Single-residue swaps in a nanobody designed against a bacterial DUF3791 domain-containing protein

The starting design is a nanobody (VHH) modelled against a helical surface of its target, a bacterial DUF3791 domain-containing protein. All structures and binding effects described here are predicted, not measured.

Target: MSNDNIIKDIILWQRIGCIAVRLSERLNVSPEEAFDIFYESDTCQRFHNPDTGLYLYGDLYIVDEVIRELQDKQG

Starting design: QLQLVESGGGLVQAGGSLRLSCTASGSAPLMGWFRQGPGKEREFVASISSGGGITYYVDSVKGRFTISRDNAKNTLYLQMNSLKSEDTAVYYCAAFTLVGGEPYSHWGKGTRVTVSS

Co-folded model of the target and the binder:
Amino acid sequence: MSNDNIIKDIILWQRIGCIAVRLSERLNVSPEEAFDIFYESDTCQRFHNPDTGLYLYGDLYIVDEVIRELQDKQG
Amino acid sequence: QLQLVESGGGLVQAGGSLRLSCTASGSAPLMGWFRQGPGKEREFVASISSGGGITYYVDSVKGRFTISRDNAKNTLYLQMNSLKSEDTAVYYCAAFTLVGGEPYSHWGKGTRVTVSS
């Protein structure tokens, strides 16, 4: 049994926090609001789905994906 | 410092049900459950957003486990149905808070679930 699974799950959990903070800075909203925005996004679903490989990309890439998603949904 | 206290663990027969609780000393925007089975690494089980509307589950528990929260009581729940021996683990409550703009993880001491065949 390797430490990779512990580190991966804990790291991904911590990444959600970091992504939300960066997203809050980009959107000029509270970090709590940014948590909700991220968690409700299709990007977050793809981040949690190992088949997409999105979790392998860096936090700022994920933030950019959320912002692009929001822009696509706005008129 | 956010404190998390789990309860509800115990010995249960396969196919049975158990409900875990986690009482938090304050609110958190994201809460969830992890577990660590005998000889295994700690793994993600489920998470829930602050409003309770968005949940995620590891594939092995989908359809059997339900995460929920009662924000008035600062309490997180995990309803575990159709339990299997593979679910035997110490279950840990987890949460995030923000301190000075930094995300901060909090963990409980864990509650033991043993599923006998």

Numbering is sequential along each chain and follows no antibody scheme. Binder Leu30, Phe34, Ser47, Ala94 and Phe96 gather around target Trp13. Binder residues between Ser47 and Tyr56 meet target Tyr39 and its acidic neighbours, while binder Pro103 rests on target Gly17 and Cys18. Each mutant carries one swap in the binder and is compared with the parent, the best design so far.

1. Leucine goes in place of Pro29, which lies against target Phe35. Following the swap, predicted binding is greatly enhanced, and this mutant becomes the parent. Leu29 touches target Glu32 as well as Phe35, and new contacts appear elsewhere, including binder Arg42 with target Ile10. In this background, leucine may help the whole interface settle.

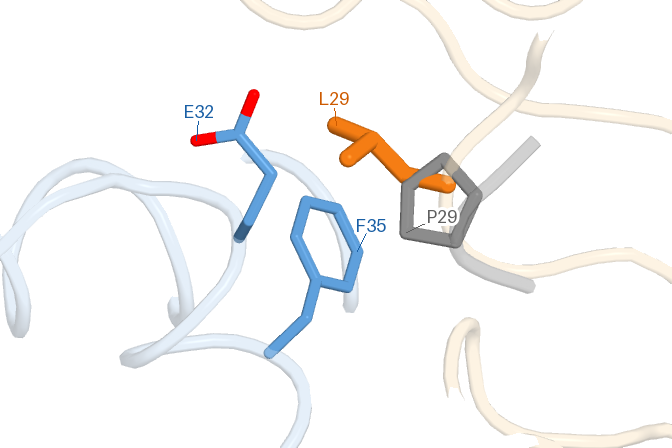
Leucine (orange) in place of Pro29 (gray), with target Glu32 and Phe35 (blue). Throughout, dashed lines are the polar contacts of just the one model drawn; the text follows the consensus of the predictions, so the two can differ.

2. This mutant has arginine in place of Gly52, which makes no consistent target contact. From what the model says, the swap likely enhances binding, and it is carried forward. Arg52 forms salt bridges with target Glu33, Asp36 and Glu40, plus a backbone hydrogen bond to Asp36, while binder Tyr56 loses some contacts. The gain may owe as much to that backbone bond, or to replacing a flexible glycine, as to charge.

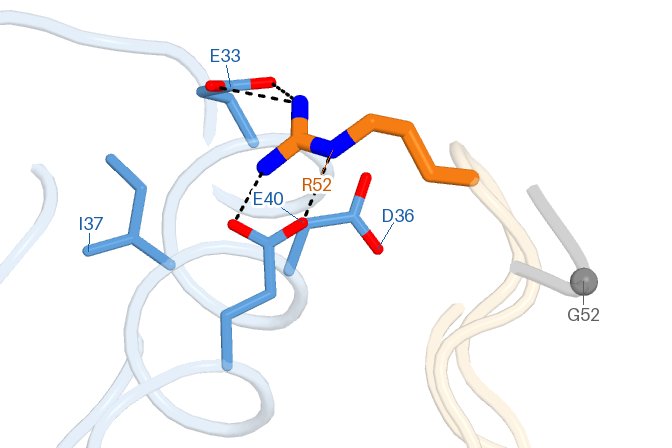
Arginine in place of Gly52, with the old binder superposed on the new pose beside target Glu33, Asp36, Ile37 and Glu40.

3. Tryptophan goes in place of Leu30, which nestles among target Trp13, Phe35 and Tyr39. According to the prediction, this makes the binder far worse at holding the target. Trp30 reaches target Ile16 and hydrogen-bonds to target Tyr39, but binder Phe44 and Ser47 lose touch with target Trp13. The large ring probably displaces its neighbours.

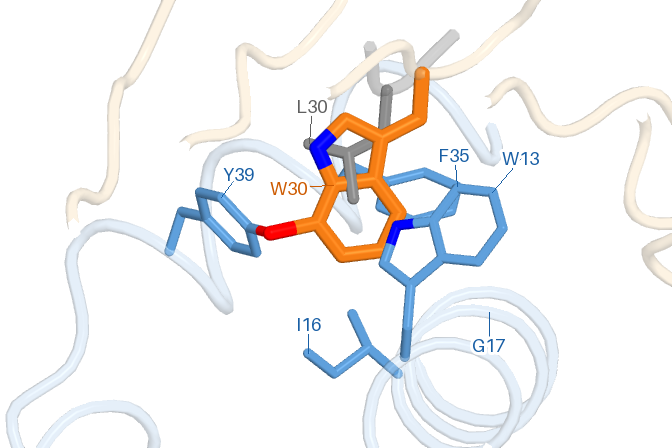
Tryptophan in place of Leu30, with target Trp13, Ile16, Phe35 and Tyr39.

4. Glycine stands in place of Phe96, whose ring meets target Trp13, Gly17 and Phe35. The mutant's computed affinity is far lower than the parent's. The model cannot place this binder reliably, which suggests that the ring fills a space needed to seat the nanobody.

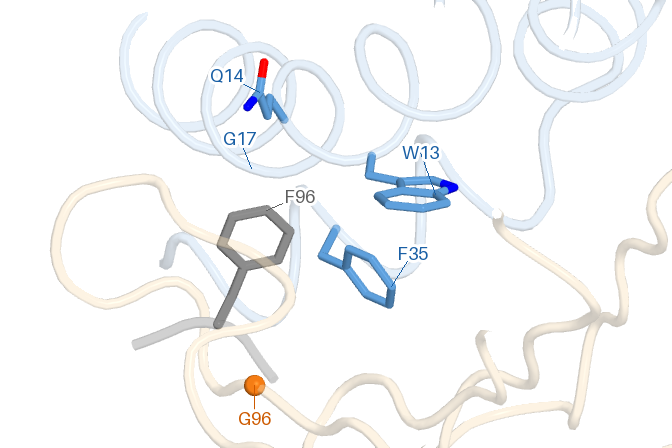
Glycine in place of Phe96, with target Trp13, Gln14, Gly17 and Phe35.

5. The swap is isoleucine in place of Leu30, the residue against target Trp13, Phe35 and Tyr39. In terms of predicted binding, it is a large step backward. Ile30 keeps those partners, but binder Phe96 leaves target Phe35, and binder Ser105 loses a hydrogen bond to target Trp13. Since the isomers differ in branching, the site appears sensitive to shape as well as size.

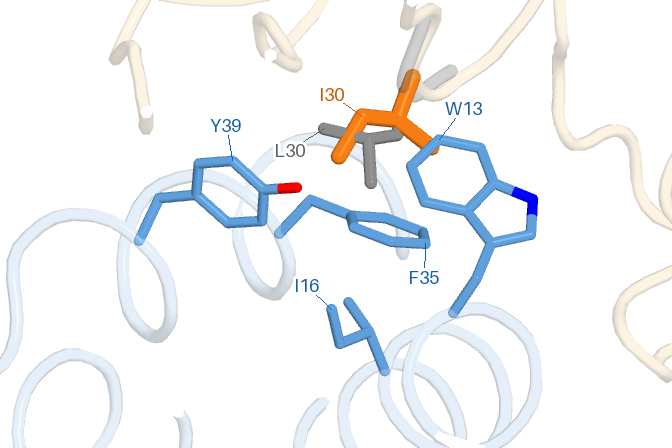
Isoleucine in place of Leu30, with target Trp13, Ile16, Phe35 and Tyr39.

6. Valine goes in place of Ser50, which hydrogen-bonds to target Glu32. Following this swap, modelled binding is sharply reduced. Val50 finds no stable partner, and binder Phe34 and Phe44 lose interactions with target Asp9. A branched, nonpolar group probably fits poorly beside the acidic surface and shifts the binder.

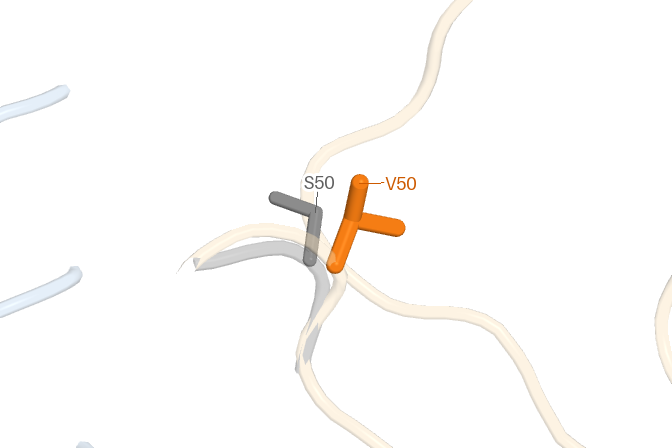
Valine in place of Ser50, with the old binder superposed on the new pose and no target residue near enough to draw.

7. This mutant has phenylalanine in place of Ala94, whose methyl group touches target Trp13. The model indicates that the swap likely diminishes binding greatly. Phe94 makes no lasting target contact, and the salt bridge between binder Glu41 and target Lys8 disappears. There seems to be too little room here for a ring.

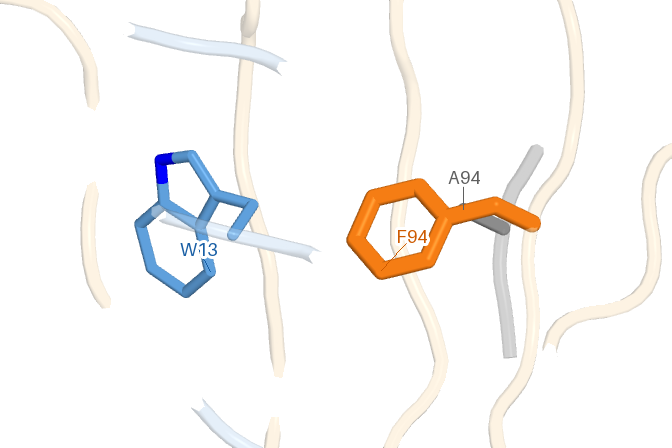
Phenylalanine in place of Ala94, with target Trp13.

8. Threonine stands in place of Ser49, a hydrogen-bond partner of target Asp36. According to the prediction, the binder becomes better at holding the target, and this mutant is the new parent. Thr49 retains the bond and also presses against target Phe35, Asp36 and Tyr39. Its extra methyl group likely fills a small gap while the hydroxyl still serves the carboxylate.

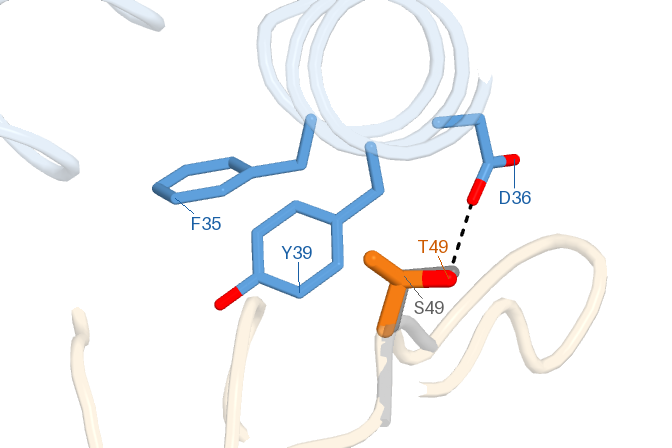
Threonine in place of Ser49, with target Phe35, Asp36 and Tyr39.

9. Arginine goes in place of Thr49, which sits against target Phe35 and Tyr39 and bonds to target Asp36. Compared with the parent's, this mutant's predicted affinity is much lower. No dependable bound arrangement emerges. Although its charge complements the aspartate, arginine is presumably too long for the space.

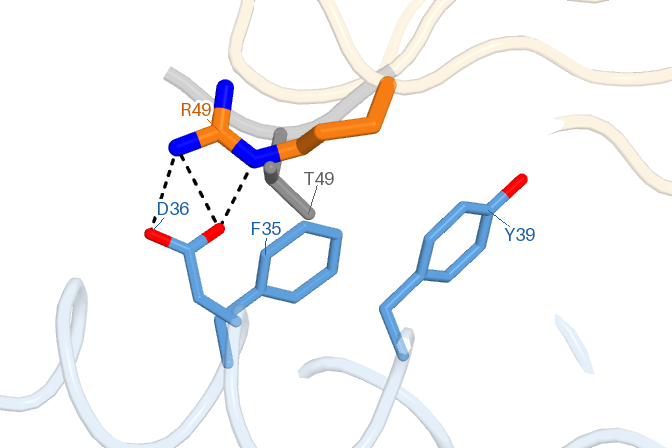
Arginine in place of Thr49, with target Phe35, Asp36 and Tyr39.

10. The swap is tyrosine in place of Gly51, which only grazes target Glu32 and Asp36. For computed binding, it is neither a gain nor a loss, and the parent stays. Tyr51 lies along target Glu32, Glu33 and Asp36, but binder Ser50 loses its hydrogen bond to Glu32 and binder Arg52 its salt bridge to Glu33. The changes may cancel.

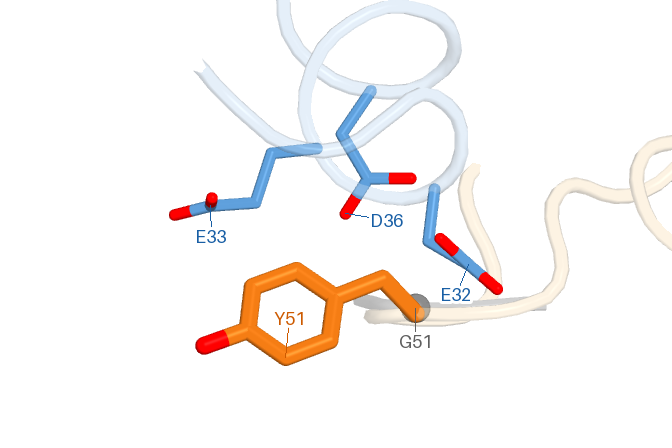
Tyrosine in place of Gly51, with target Glu32, Glu33 and Asp36.

11. Lysine goes in place of Leu29, which contacts target Glu32 and Phe35. Following the swap, predicted binding is greatly reduced. Lys29 stays on Phe35 and forms a salt bridge with target Asp36, while binder Ser47 loses its contact with target Trp13 and its hydrogen bond to target Tyr39. The new ion pair may pull the binder out of a better position.

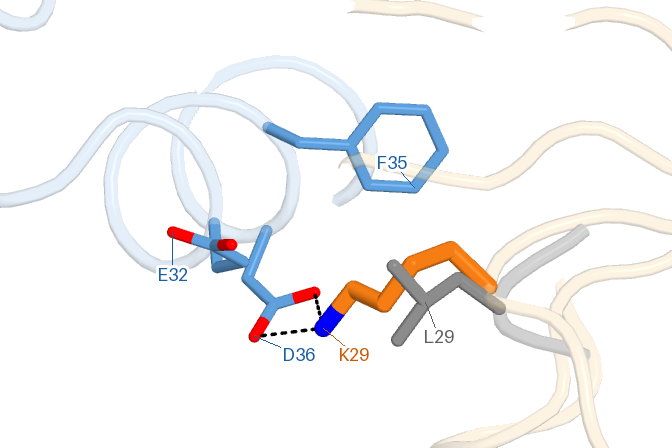
Lysine in place of Leu29, with the old binder superposed on the new pose beside target Glu32, Phe35 and Asp36.

12. This mutant has tyrosine in place of Leu29, again next to target Glu32 and Phe35. From what the model says, the swap likely has little effect on binding, and leucine is retained. Tyr29 keeps both partners and adds target Pro31, so the position seems open enough for a larger uncharged group.

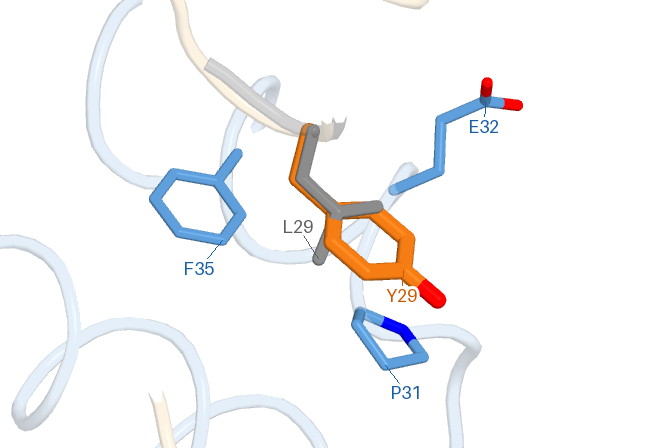
Tyrosine in place of Leu29, with target Pro31, Glu32 and Phe35.

13. Valine stands in place of Ser105, which in this parent hydrogen-bonds to target Gln14. The binder is predicted to be worse at holding the target. Val105 leans on target Trp13 instead, and binder Ser47 loses its hold on target Tyr39. The nonpolar contact apparently does not repay the missing hydroxyl and the disturbance elsewhere.

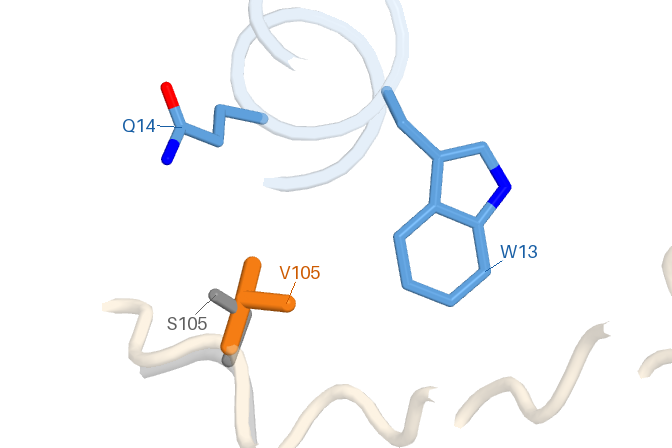
Valine in place of Ser105, with target Trp13 and Gln14.

14. Proline, the starting residue, goes in place of Leu29, which rests on target Glu32 and Phe35. The mutant's expected affinity is about the same as the parent's, and leucine stays. Pro29 touches only Phe35, while binder Gly51 regains a backbone hydrogen bond to target Glu32. Leucine's large advantage in mutant 1 thus seems to depend on context, perhaps because Thr49 and Arg52 now secure the binder to the same target helix.

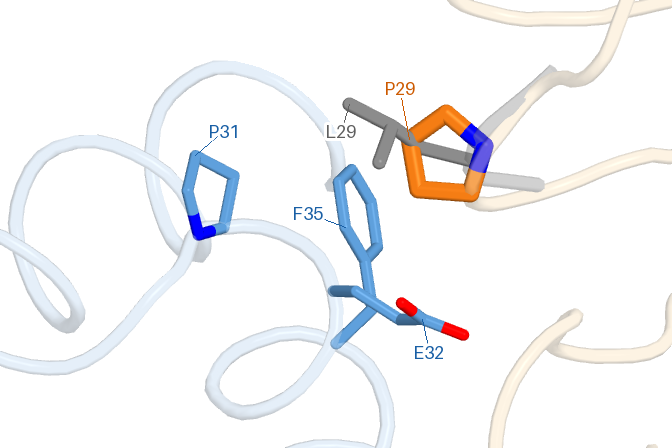
Proline in place of Leu29, with target Pro31, Glu32 and Phe35.

15. The swap is tyrosine in place of Ala94, which abuts target Trp13. In terms of modelled binding, it is a major step backward. Tyr94 only brushes target Trp13 and Gln14, and binder Phe96 loses contact with both. As with phenylalanine, the likely cause is crowding.

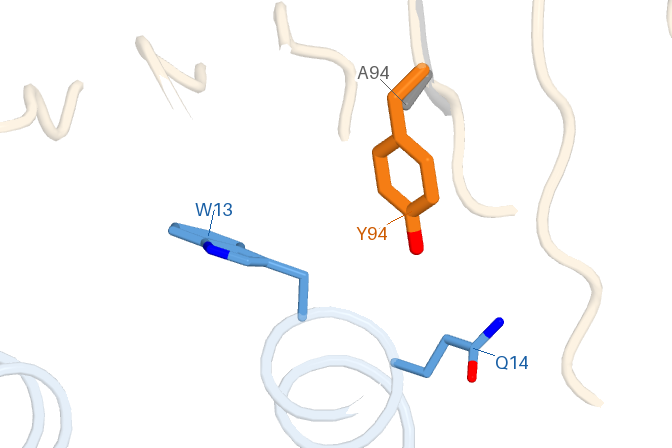
Tyrosine in place of Ala94, with target Trp13 and Gln14.

16. Glutamate goes in place of Gly101, which scarcely reaches target Val21. Following this swap, predicted binding is essentially unaltered, and the parent is kept. Glu101 makes only glancing contact with target Val21 and Arg22, probably lying too far out for its charge to matter.

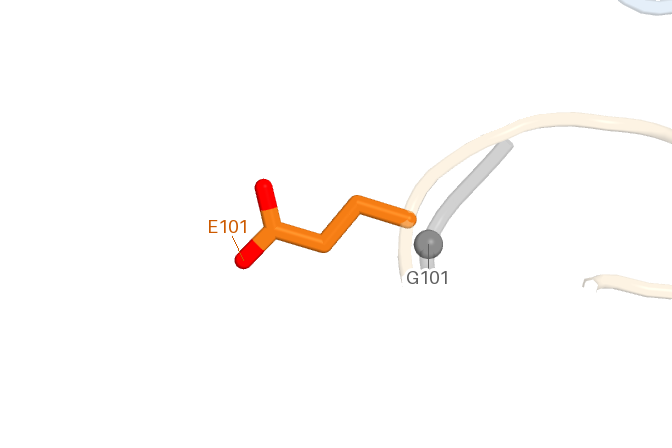
Glutamate in place of Gly101, with no target residue near enough to draw.

17. This mutant has glutamate in place of Thr49, the partner of target Phe35, Asp36 and Tyr39. By the model's account, the swap likely diminishes binding severely. Glu49 touches the same residues, but the hydrogen bond is gone and its negative charge lies close to target Asp36. Repulsion probably compounds the cost of a longer side chain.

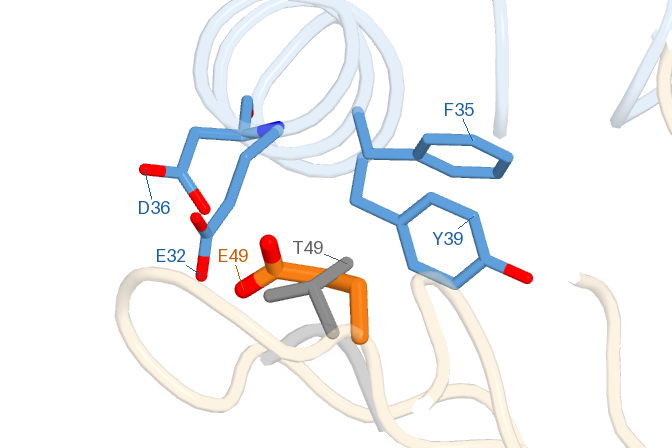
Glutamate in place of Thr49, with target Glu32, Phe35, Asp36 and Tyr39.

18. Valine stands in place of Pro103, which covers target Gly17, Cys18 and Val21. According to the prediction, the binder is no better or worse at holding the target, and proline remains. Val103 touches only Val21, and binder Glu102 loses its salt bridge with target Arg22. These contacts may matter little, or gains elsewhere, such as binder Phe96 on target Phe35, may compensate.

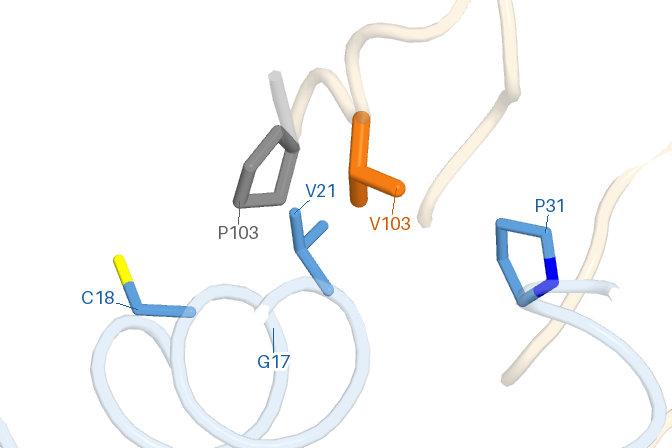
Valine in place of Pro103, with target Gly17, Cys18, Val21 and Pro31.

19. Serine goes in place of Arg52, which pairs with target Glu33, Asp36 and Glu40. The mutant's computed affinity roughly matches the parent's, and arginine is retained. Ser52 lacks the salt bridges but keeps the backbone hydrogen bond to target Asp36 and also bonds to it through the side chain. Hydrogen bonding to that aspartate may therefore suffice without a positive charge.

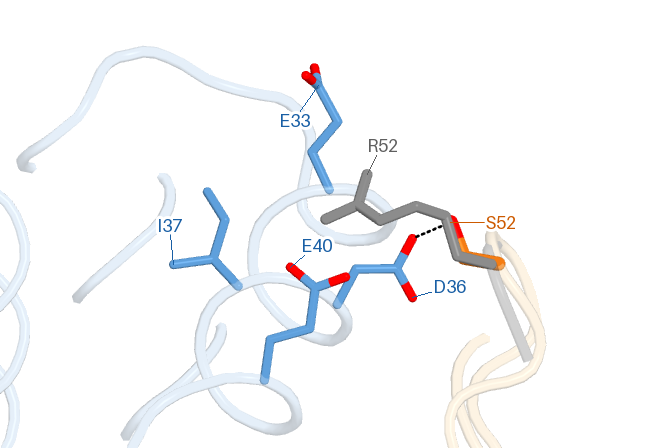
Serine in place of Arg52, with target Glu33, Asp36, Ile37 and Glu40.

The best design overall is mutant 8, with leucine in place of Pro29, threonine in place of Ser49 and arginine in place of Gly52. Its predicted binding is far better than that of the starting design, and its interface is modelled with confidence.

Final design: QLQLVESGGGLVQAGGSLRLSCTASGSALLMGWFRQGPGKEREFVASITSGRGITYYVDSVKGRFTISRDNAKNTLYLQMNSLKSEDTAVYYCAAFTLVGGEPYSHWGKGTRVTVSS

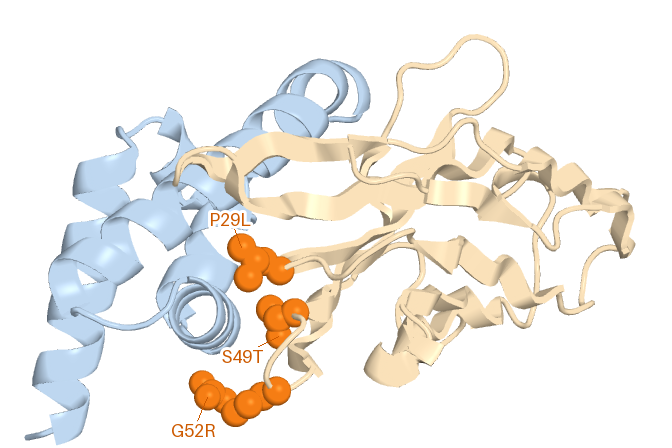
The final complex, with the target pale blue, the binder pale orange and the side chains that differ from the start as orange spheres.

The predictions favor a binder that fits closely around target Trp13, Phe35 and Tyr39. On the binder, this means leucine at position 30, where even isoleucine fares poorly, a small residue such as alanine at 94, and the phenylalanine ring at 96. Binder Phe34, Phe44, Ser47 and Tyr56 also line this surface, although no swap tests them.

Along the target's acidic stretch from Glu32 to Glu40, the predictions favor hydrogen-bond donors. Binder position 49 prefers a small hydroxyl-bearing residue, with threonine the best tried, and position 52 accepts arginine or serine, both of which bond to target Asp36. Serine is favored over valine at binder position 50, and likewise at 105, opposite target Gln14. With Thr49 and Arg52 present, binder position 29 accepts leucine, tyrosine or proline, and positions 51, 101 and 103 tolerate the swaps tried.

The changes to avoid in the binder, according to the predictions, are added bulk at 30 or 94, removal of the ring at 96, long charged side chains at 49 and lysine at 29. A new contact or salt bridge is not expected to help if it unseats the residues around target Trp13 and Tyr39.